# Antibody Fv designs against the LytTR-type domain of MW2284

The target is the HTH LytTR-type domain of the uncharacterized HTH-type transcriptional regulator MW2284 from Staphylococcus aureus.

Target sequence (residues cited without a prefix): LVGYIDKEIHIINVSDVITFQVINKNVTAITSNQKFKLKLRLYELEKQLPQHFIRISKSEIVNKYYIEKLLLEPNGLIRMYLKDAHYTYSSRRYLKSIKERLSI

Starting Fv (heavy chain H: and light chain L:, each numbered sequentially): VH: EVQLVESGAEVKKPGSSVKVSCKASGDSFSNLAISWVRQAPGQGLEWMGGIDLIYETTNYAQKFQGRVTITADESTSTAYMELSSLRSEDTAVYYCARLFRFLSSPSVSSNPMLVWGQGTTVTVSS VL: QSALTQPASVSGSLGQSVTISCTGSSSNIGYLGFVSWYQQHPGKAPNLMIYDNTRASGVSNRFSGSKSGNTASLTISGLQAEDEADYYCSSGTSNNEQVFGGGTKLTVL

Predicted starting complex, target first:
């Protein structure tokens, strides 16, 4: 997977990616060490990724192997705690798919 | 694992400014969110503001708006908090802290403070 | 004058349980606030104990948190001498700020 830091071109090992998310209109891969801009749209990326990457919202795809904890909020959303003290929420639109993909 | 080391104690005169540094060790500085909290002698904790290095945003407590500036230098892995127009009431220990960071929002943060620096004592005396 | 109200002090005997309350409003704890609890021993930096009813890494299972409406609670069971400290709750606000309670001094008898 090819990613960019400014004008530098980096080859990214997909297994090192904790999450993909849209930041300032750019699809961004976030690892423990760095963030990389991608020249793919999120839906294109979703079709290329291994099955353990799960779309959780319009703007985010998470690597399930980096999910450390899940909390089901009273409002029905899923709070996901990820590696390196990151957390995020699923959106309601994706809840059924998430529950099926995580068997919950 | 991130550790935070703050700059040394300072003694300042009223009306001056102080700039406290917070150096992160370990990897991931560009992925951090950092908050600043102070504690006056014998008093409780008071949030001052913070910076999110992924979204490149800052947020300040209303009480300190206009007097506090929070910045970061990624080349040195260091965050800074500068407080201007010092008064004796600004005598306190100033902590930096790494937050849990909410990845789906540019909010600078109302998040838990996972790792704390050791604190910097700032004394403002006339 | 803290946005979150805590008792100024609580006490308990060795081996017993205590609960420290933290009461806010619909603009903080009641507004999707992320309630956290910090322990602070004299002369030390605060230490995160509980976040959103979850124990932080390395924290004893004697510590537990709960939240209902505008009130959060920290419960410490099996009290030990080293639990004697100041305890602070915190929450985010609807204005994207963070607020702390005034702190509770726990005395272990």
């Amino acid at each position: 997977l090819v990613g960019y830091i400014d004008k530098e071109i980096h080859i990214i090992n997909v297994s090192d990616v904790i999450t993909f998310q849209v930041i300032n209109k750019n699809v961004t891969a976030i690892t423990s060490n760095q963030k990389f801009k991608l020249k793919l749209r999120l839906y294109e990326l979703e079709k290329q990724l291994p099955q353990h990457f799960i779309r959780i919202s319009k703007s985010e795809i998470v690597n399930k192997y980096y999910i450390e904890k899940l909390l089901l909020e009273p409002n029905g959303l899923i709070r996901m705690y990820l590696k390196d003290a990151h957390y995020t929420y699923s959106s309601r639109r994706y809840l059924k798919s998430i529950k099926e993909r995580l068997s919950i | 694992e991130v550790q935070l080391v703050e700059s040394g104690a300072e003694v300042k005169k009223p009306g001056s400014s102080v700039k406290v540094s917070c150096k992160a060790s370990g990897d991931s500085f560009s992925n951090l969110a950092i908050s600043w909290v102070r504690q006056a002698p014998g008093q409780g904790l008071e949030w001052m503001g913070g910076i999110d290095l992924i979204y490149e945003t800052t947020n300040y407590a209303q009480k300190f708006q206009g007097r506090v500036t929070i910045t970061a230098d990624e080349s040195t892995s260091t965050a800074y908090m500068e407080l201007s127009s010092l008064r004796s009431e600004d005598t306190a220990v100033y902590y930096c802290a790494r937050l849990f960071r909410f990845l789906s929002s540019p909010s600078v943060s109302s998040n838990p403070m996972l790792v704390w620096g050791q604190g910097t004592t700032v004394t403002v005396s006339s | 004058q803290s946005a979150l109200t805590q008792p100024a002090s609580v006490s308990g005997s060795l081996g017993q349980s205590v609960t420290i309350s933290c009461t806010g409003s619909s603009s903080n704890i009641g507004y999707l606030g992320f309630v956290s609890w910090y322990q602070q021993h004299p002369g030390k930096a605060p230490n995160l104990m509980i976040y959103d009813n979850t124990r932080a890494s390395g924290v004893s299972n004697r510590f537990s948190g709960s939240k209902s409406g505008n009130t959060a609670s920290l419960t410490i069971s099996g009290l030990q001498a080293e639990d004697e400290a100041d305890y602070y709750c915190s929450s985010g606000t609807s204005n994207n700020e963070q607020v702390f309670g005034g702190g509770t001094k726990l005395t272990v008898l």

All structures and outcomes here are computed predictions, untested by experiment.

Design 1. The replacement is L:Thr54 to Ile in CDR-L2. The model cannot reliably place the starting Fv on the target, so the threonine has no assignable contacts. Here the replacement keeps predicted binding at the same poor level. The placement stays uncertain, and the starting Fv remains the baseline.

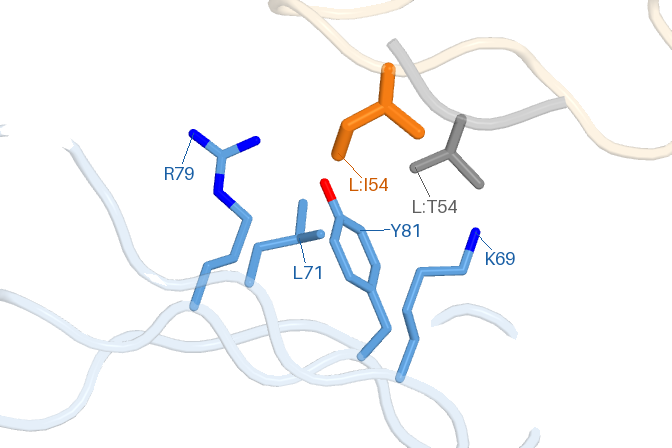
L:Thr54 to Ile with Lys69, Leu71, Arg79 and Tyr81, showing the old side chain in gray, the new one in orange and target residues in blue. Throughout, dashed lines are the polar contacts of just the one model drawn; the text goes by what most predictions agree on, which may be fewer bonds.

Design 2. H:Leu103 to Gly removes a CDR-H3 side chain with no established partner. Placed in the baseline, it leaves modelled binding as poor as it was. The added flexibility yields no dependable binding mode, and the leucine stays.

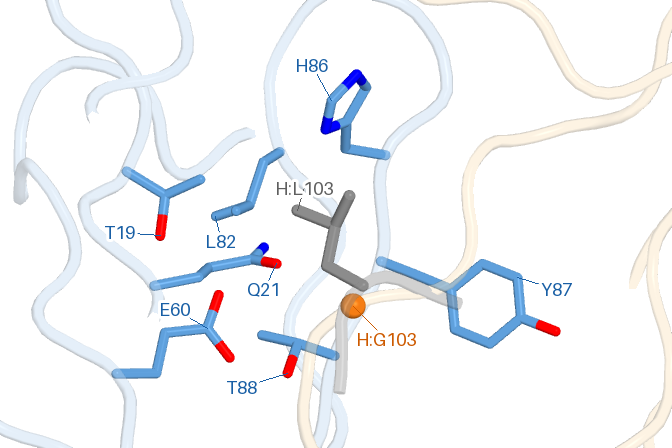
H:Leu103 to Gly, with target residues including Gln21, His86 and Tyr87.

Design 3. H:Arg101 to Val in CDR-H3 and L:Asp52 to Ala in CDR-L2 remove two charges, neither with defined contacts. Per the model, the pair probably leaves recognition of the target just as weak. There is still no reliable interface to interpret, and neither replacement is kept.

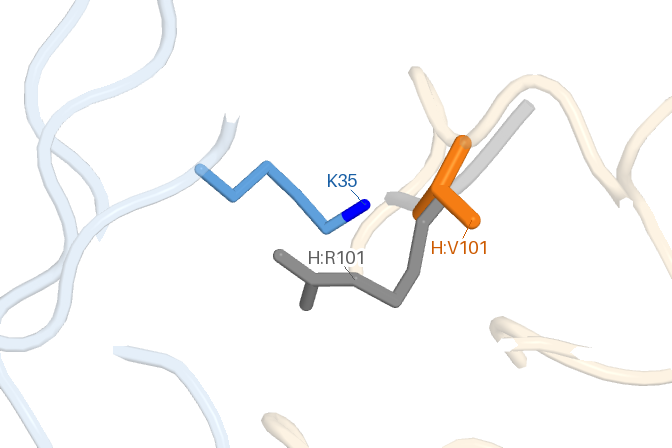
H:Arg101 to Val near Lys35, with the old binder laid onto the new pose.

Design 4. H:Phe100 to Pro and H:Phe102 to Pro exchange two CDR-H3 aromatics, whose partners are undetermined, for residues that restrict the backbone. Here predicted binding holds steady and remains poor. The Fv still has no settled position, and both prolines are dropped.

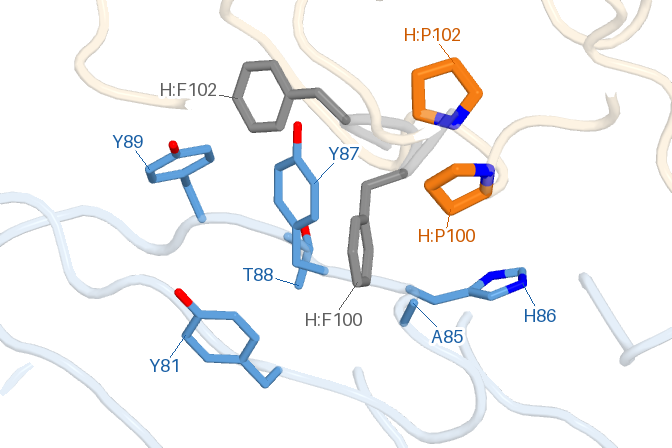
H:Phe100 to Pro and H:Phe102 to Pro, with Tyr81 and Ala85 through Tyr89.

Design 5. H:Asn31 to Ser in CDR-H1 accompanies H:Asn111 to Tyr in CDR-H3; neither asparagine has trustworthy contacts. Placed in the baseline, the pair leaves computed binding equally poor. Docking remains uncertain, and the baseline is unchanged.

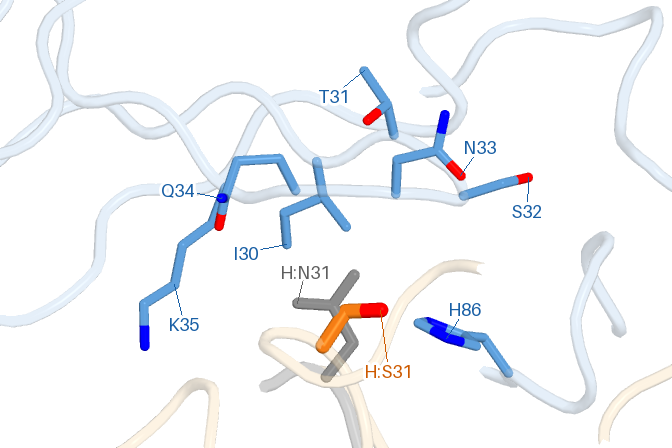
H:Asn31 to Ser, with Ile30 through Lys35 and His86.

Design 6. H:Asn31 to Leu and H:Arg101 to Gln alter two residues that have no defined partners in the baseline. Per the model, the pair probably enhances recognition greatly, and it becomes the new baseline. H:Leu31 rests against Ile30, Asn33, Gln34 and Lys35. H:Gln101 lies against His86 and forms backbone-to-backbone hydrogen bonds with Ala85 and Tyr87. A nonpolar anchor combined with strand-like pairing plausibly fixes the Fv in place, though the credit cannot be divided between the replacements.

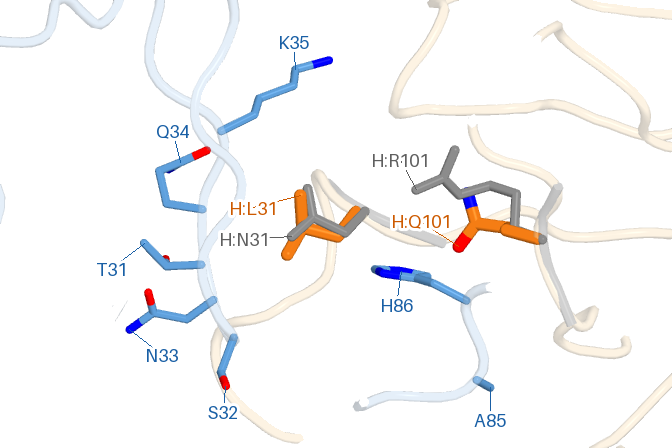
H:Asn31 to Leu and H:Arg101 to Gln, with Thr31 through Lys35, Ala85 and His86.

Design 7. H:Phe102 to Gly removes a CDR-H3 ring that lies across Tyr87, Thr88 and Tyr89. Here the replacement slightly raises predicted binding and is carried forward. The glycine only grazes Tyr87, but H:Ile54 now meets Ile30, and H:Ser104 trades a hydrogen bond to Glu60 for one to the Tyr89 backbone. Losing the ring may let the surrounding residues settle more comfortably.

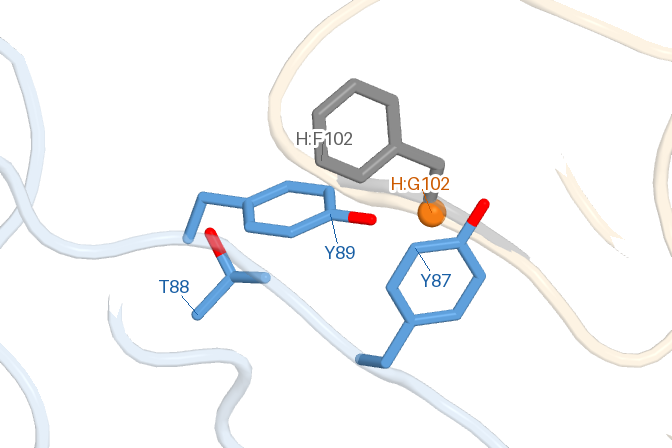
H:Phe102 to Gly, with Tyr87, Thr88 and Tyr89.

Design 8. H:Ser104 to Tyr enlarges a CDR-H3 residue that hydrogen bonds to Thr88 and the Tyr89 backbone. Placed in the baseline, it shifts predicted binding unfavorably and is dropped. The tyrosine contacts Tyr87 and Tyr89 and hydrogen bonds to Tyr87, but the serine's bonds are gone. H:Ile54 also loses Ile23, and H:Tyr55 exchanges its bond to Asn24 for one to Gln21. The larger ring seems to disturb the fit as far away as CDR-H2.

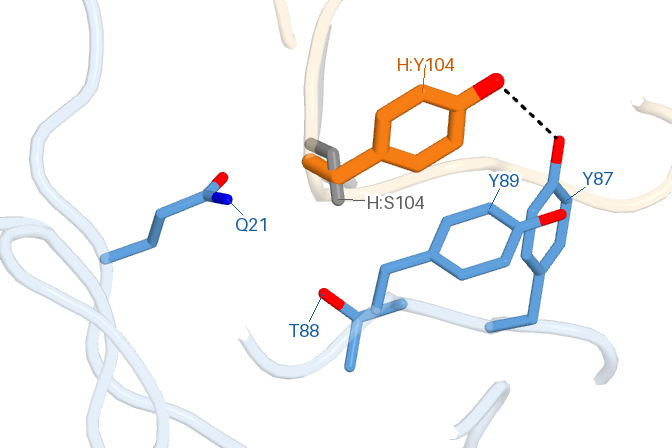
H:Ser104 to Tyr, with Gln21, Tyr87, Thr88 and Tyr89.

Design 9. H:Leu31 to Asn restores the original residue where leucine contacts Ile30 and Asn33 through Lys35. Alongside it, L:Tyr51 to Leu changes a framework residue that leans on Tyr81. Per the model, the pair probably impairs recognition severely, so the baseline stands. H:Asn31 hydrogen bonds to the Thr31 and Ser32 backbones and, through its own backbone, to His86, but retains packing only with Gln34. L:Leu51 scarcely reaches Tyr81. The new polar bonds apparently fail to repay the lost packing, although either replacement could dominate.

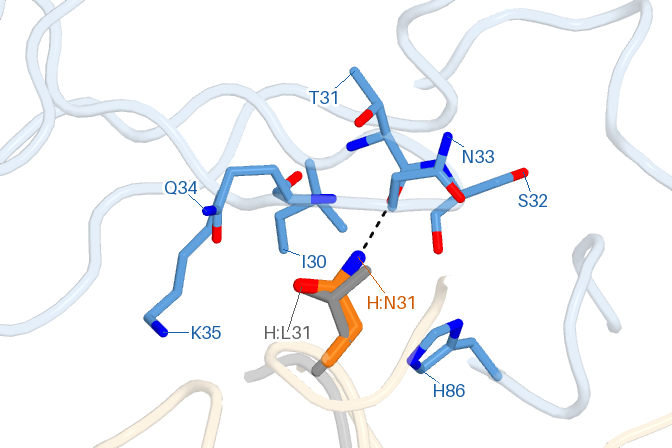
H:Leu31 to Asn, with Ile30 through Lys35 and His86.

Design 10. L:Asp52 to Trp replaces the CDR-L2 carboxylate that forms a salt bridge with Arg79. Here predicted binding stays about steady, and the baseline keeps the aspartate. The indole lies against Arg79 and Tyr87, while L:Asn53 gains a hydrogen bond to Arg79. These contacts may roughly offset the lost bridge, suggesting that Arg79 accepts either an acidic or an aromatic partner.

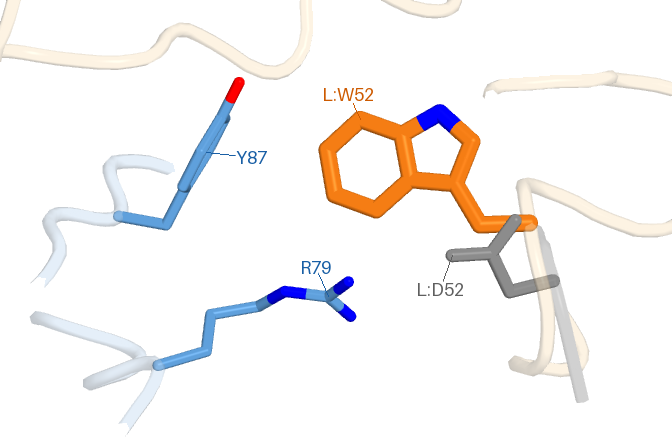
L:Asp52 to Trp, with Arg79 and Tyr87.

Design 11. H:Leu31 to Gln is paired with H:Gly102 to Val. The leucine sits against Ile30 and Asn33 through Lys35, and the glycine just brushes Tyr87. Placed in the baseline, the pair shifts modelled binding very unfavorably and is discarded. H:Gln31 contacts Asn33 and Gln34 and bonds to the Gln34 backbone, but gives up Ile30 and Lys35. H:Val102 rests on Tyr87. As in design 9, a polar residue at H:31 may be a poor substitute for leucine, though the valine could also contribute.

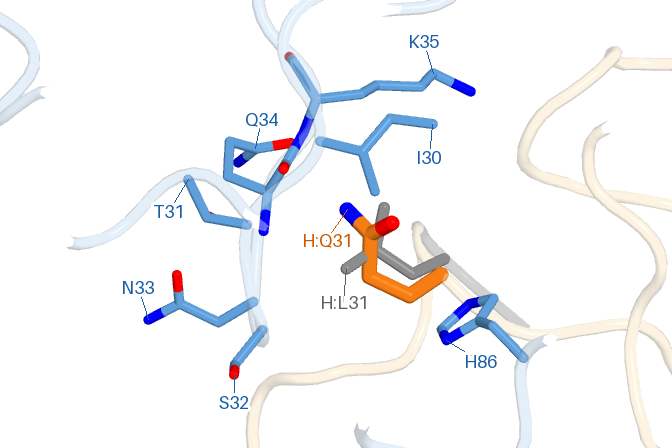
H:Leu31 to Gln, with Ile30 through Lys35 and His86.

Design 12. H:Phe100 to Met changes a CDR-H3 ring touching Tyr81 and Ala85, and L:Phe34 to Leu changes a CDR-L1 ring touching Arg79 and Tyr87. Per the model, the pair probably impairs recognition greatly, and both phenylalanines stay. The methionine keeps the old partners and adds Tyr87, whereas the leucine only skims Arg79 and Tyr81. Flat rings may suit this patch of tyrosine and arginine better than aliphatic chains, but neither replacement is tested alone.

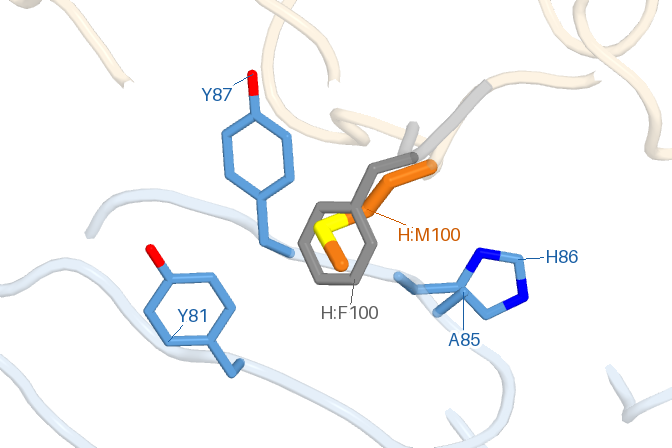
H:Phe100 to Met, with Tyr81, Ala85, His86 and Tyr87.

Design 13. H:Tyr55 to Leu in CDR-H2 comes with H:Gln101 to Phe. The tyrosine covers Ile23 and bonds to Asn24 through its backbone, while the glutamine's backbone pairs with those of Ala85 and Tyr87. Here the replacements sharply lower predicted binding and are not kept. The model can no longer place the Fv reliably, so no new contacts explain the result. One possibility is that a bulky ring at H:101 obstructs the backbone pairing.

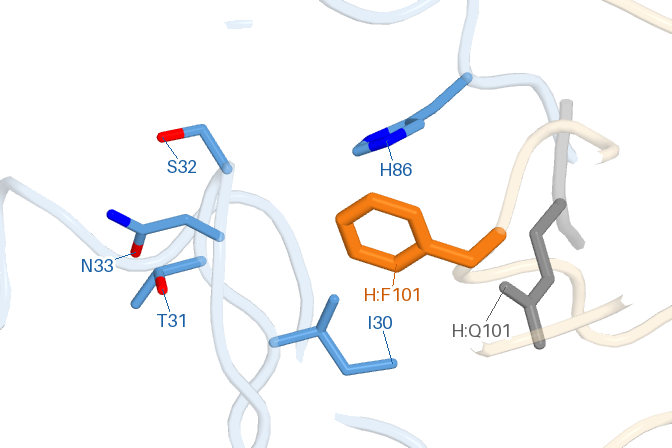
H:Gln101 to Phe, with Ile30 through Asn33 and His86, and the old binder laid onto the new pose.

Design 14. H:Tyr55 to Leu now comes with H:Glu56 to Tyr. In the baseline, H:Tyr55 engages Ile23 and Asn24, and H:Glu56 forms a salt bridge with Lys35. Placed there, the pair shifts computed binding unfavorably and is dropped. H:Leu55 makes only glancing contact with Gln21 and Asn24, and H:Tyr56 lies along Lys35 without balancing its charge. Lost packing and the lost bridge are both plausible costs. The Fv still docks with H:Leu55, which casts suspicion on H:Phe101 in design 13.

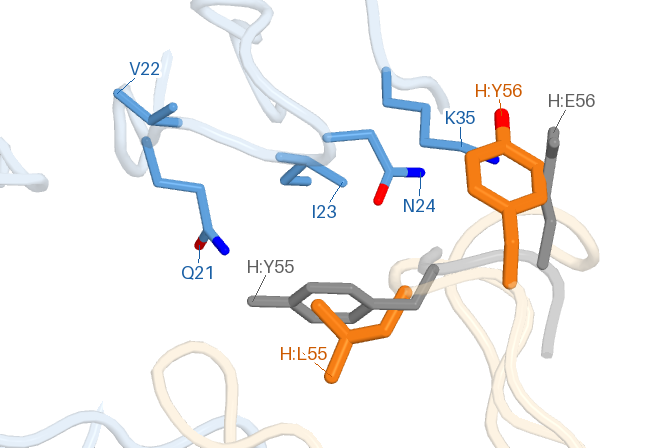
H:Tyr55 to Leu and H:Glu56 to Tyr, with Gln21 through Asn24 and Lys35.

Design 15. H:Asp27 to Gln in CDR-H1 is combined with H:Gly102 to Glu. The aspartate touches and hydrogen bonds to Asn33, and the glycine hardly reaches Tyr87. Per the model, the pair probably enhances recognition, and both replacements enter the baseline. H:Gln27 leaves Asn33 for a faint contact with Asp84, while H:Ser28 bonds to the Asn33 backbone. H:Glu102 lies against Tyr87 and Tyr89, and H:Gln101 gains a hydrogen bond to His86, although H:Ser104 loses its bonds. Glutamate may recover tyrosine contact without the bulk of phenylalanine, but its share of the gain is not isolated.

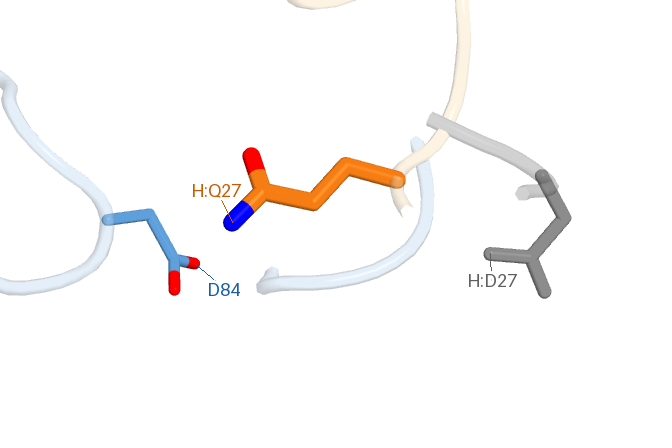
H:Asp27 to Gln near Asp84, with the old binder laid onto the new pose.

Design 16. H:Ser28 to Tyr changes the CDR-H1 residue bonded to the Asn33 backbone, and H:Glu102 to Ile changes the one against Tyr87 and Tyr89. Placed in the baseline, the pair shifts predicted binding very unfavorably and is discarded. H:Tyr28 contacts Asn33 and Gln34, bonding to the latter, and H:Ile102 keeps both tyrosines. However, H:Gln101 loses its bond to His86, and H:Leu103 loses Gln21 and Ile30. Branching close to the backbone at H:102, also present in design 11, may distort the loop, though both cases include a second replacement.

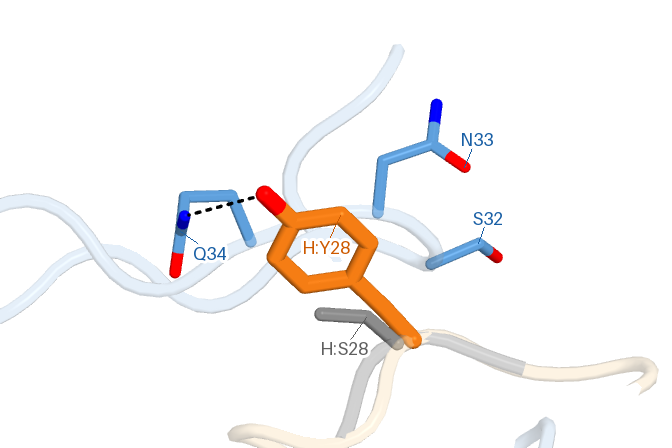
H:Ser28 to Tyr, with Ser32, Asn33 and Gln34.

Design 17. H:Leu53 to Thr alters a CDR-H2 residue whose backbone hydrogen bonds to Lys35. Per the model, it probably impairs recognition, so the leucine stays. Threonine keeps the backbone bond, yet Lys35 loses its salt bridge with H:Glu56 and its contact with H:Leu31. The leucine may act indirectly, supporting the loops that surround Lys35.

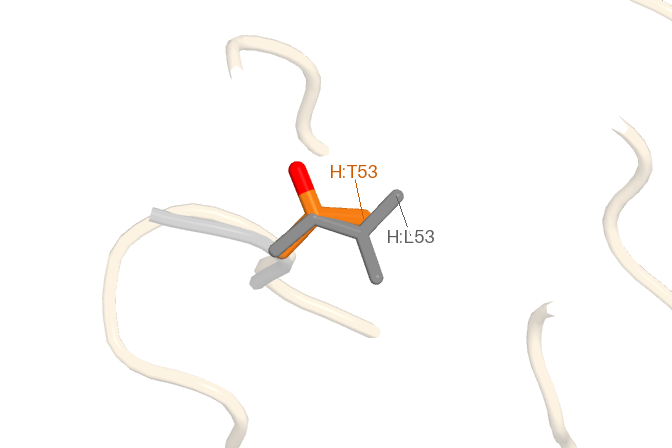
H:Leu53 to Thr, with no target residue close enough to be drawn.

Design 18. H:Arg98 to Glu reverses the charge of a CDR-H3 residue that hydrogen bonds to the Asp84 backbone. Here the replacement lowers predicted binding and is not kept. The glutamate only brushes Ala85, H:Glu1 comes close to the like-charged Asp84, and H:Asn111 loses its packing with Tyr87. The likely reason is that a carboxylate cannot donate arginine's hydrogen bond and adds negative charge near an acidic residue.

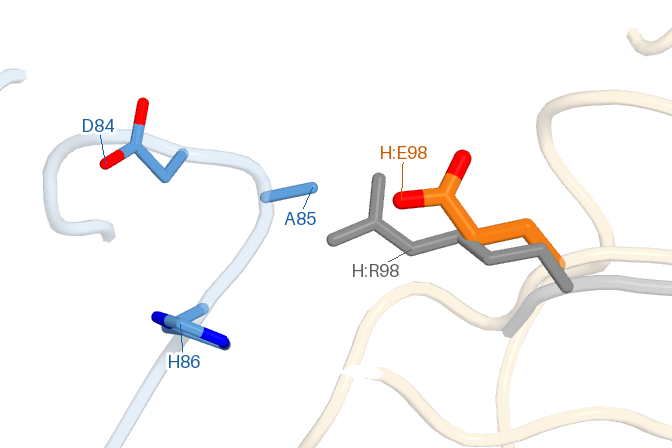
H:Arg98 to Glu, with Asp84, Ala85 and His86.

The best design overall is design 15, which has a confidently modelled interface and is predicted to bind far better than the starting Fv. It carries H:Asp27 to Gln, H:Asn31 to Leu, H:Arg101 to Gln and H:Phe102 to Glu, with the light chain unchanged.

Final sequence: VH: EVQLVESGAEVKKPGSSVKVSCKASGQSFSLLAISWVRQAPGQGLEWMGGIDLIYETTNYAQKFQGRVTITADESTSTAYMELSSLRSEDTAVYYCARLFQELSSPSVSSNPMLVWGQGTTVTVSS VL: QSALTQPASVSGSLGQSVTISCTGSSSNIGYLGFVSWYQQHPGKAPNLMIYDNTRASGVSNRFSGSKSGNTASLTISGLQAEDEADYYCSSGTSNNEQVFGGGTKLTVL

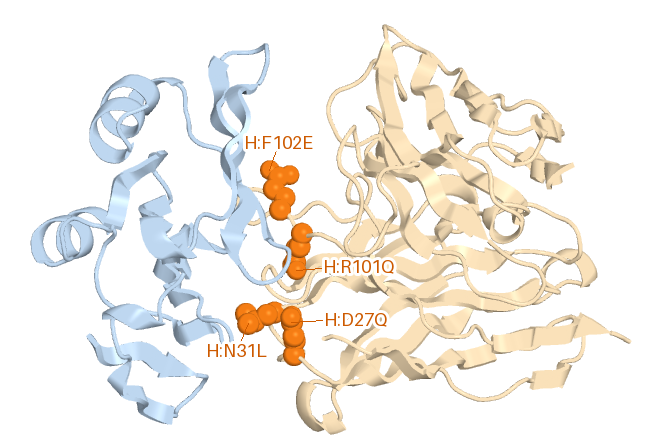
The whole final complex, with the target in pale blue, the binder in pale orange and side chains that differ from the start as orange spheres.

The predictions favor a binder whose CDR-H3 pairs backbone to backbone with Ala85 and Tyr87, through H:Gln101 and H:Leu103. Around that pairing, they favor arginine at H:98 to donate a bond to the Asp84 backbone, and serine over tyrosine at H:104. At H:102, glycine is slightly preferred to phenylalanine, and the best design has a flexible glutamate against Tyr87 and Tyr89.

A second anchor spans Ile30 to Lys35. The favored arrangement has nonpolar H:Leu31 against this stretch, small H:Ser28 bonded to the Asn33 backbone and acidic H:Glu56 opposite Lys35, with H:Leu53 as a likely support. Nearby, H:Ile54 and H:Tyr55 cover Ile23. At the patch formed by Arg79, Tyr81 and Tyr87, the predictions favor keeping the rings of H:Phe100 and L:Phe34, while L:52 accepts aspartate or tryptophan.

The predictions disfavor an acid at H:98, threonine at H:53 and tyrosine at H:104, each tested alone. On the less certain evidence of paired replacements, they also disfavor polar amides at H:31, bulky rings at H:28 or H:101, valine or isoleucine at H:102, and giving up the H:Tyr55 ring and the H:Glu56 charge.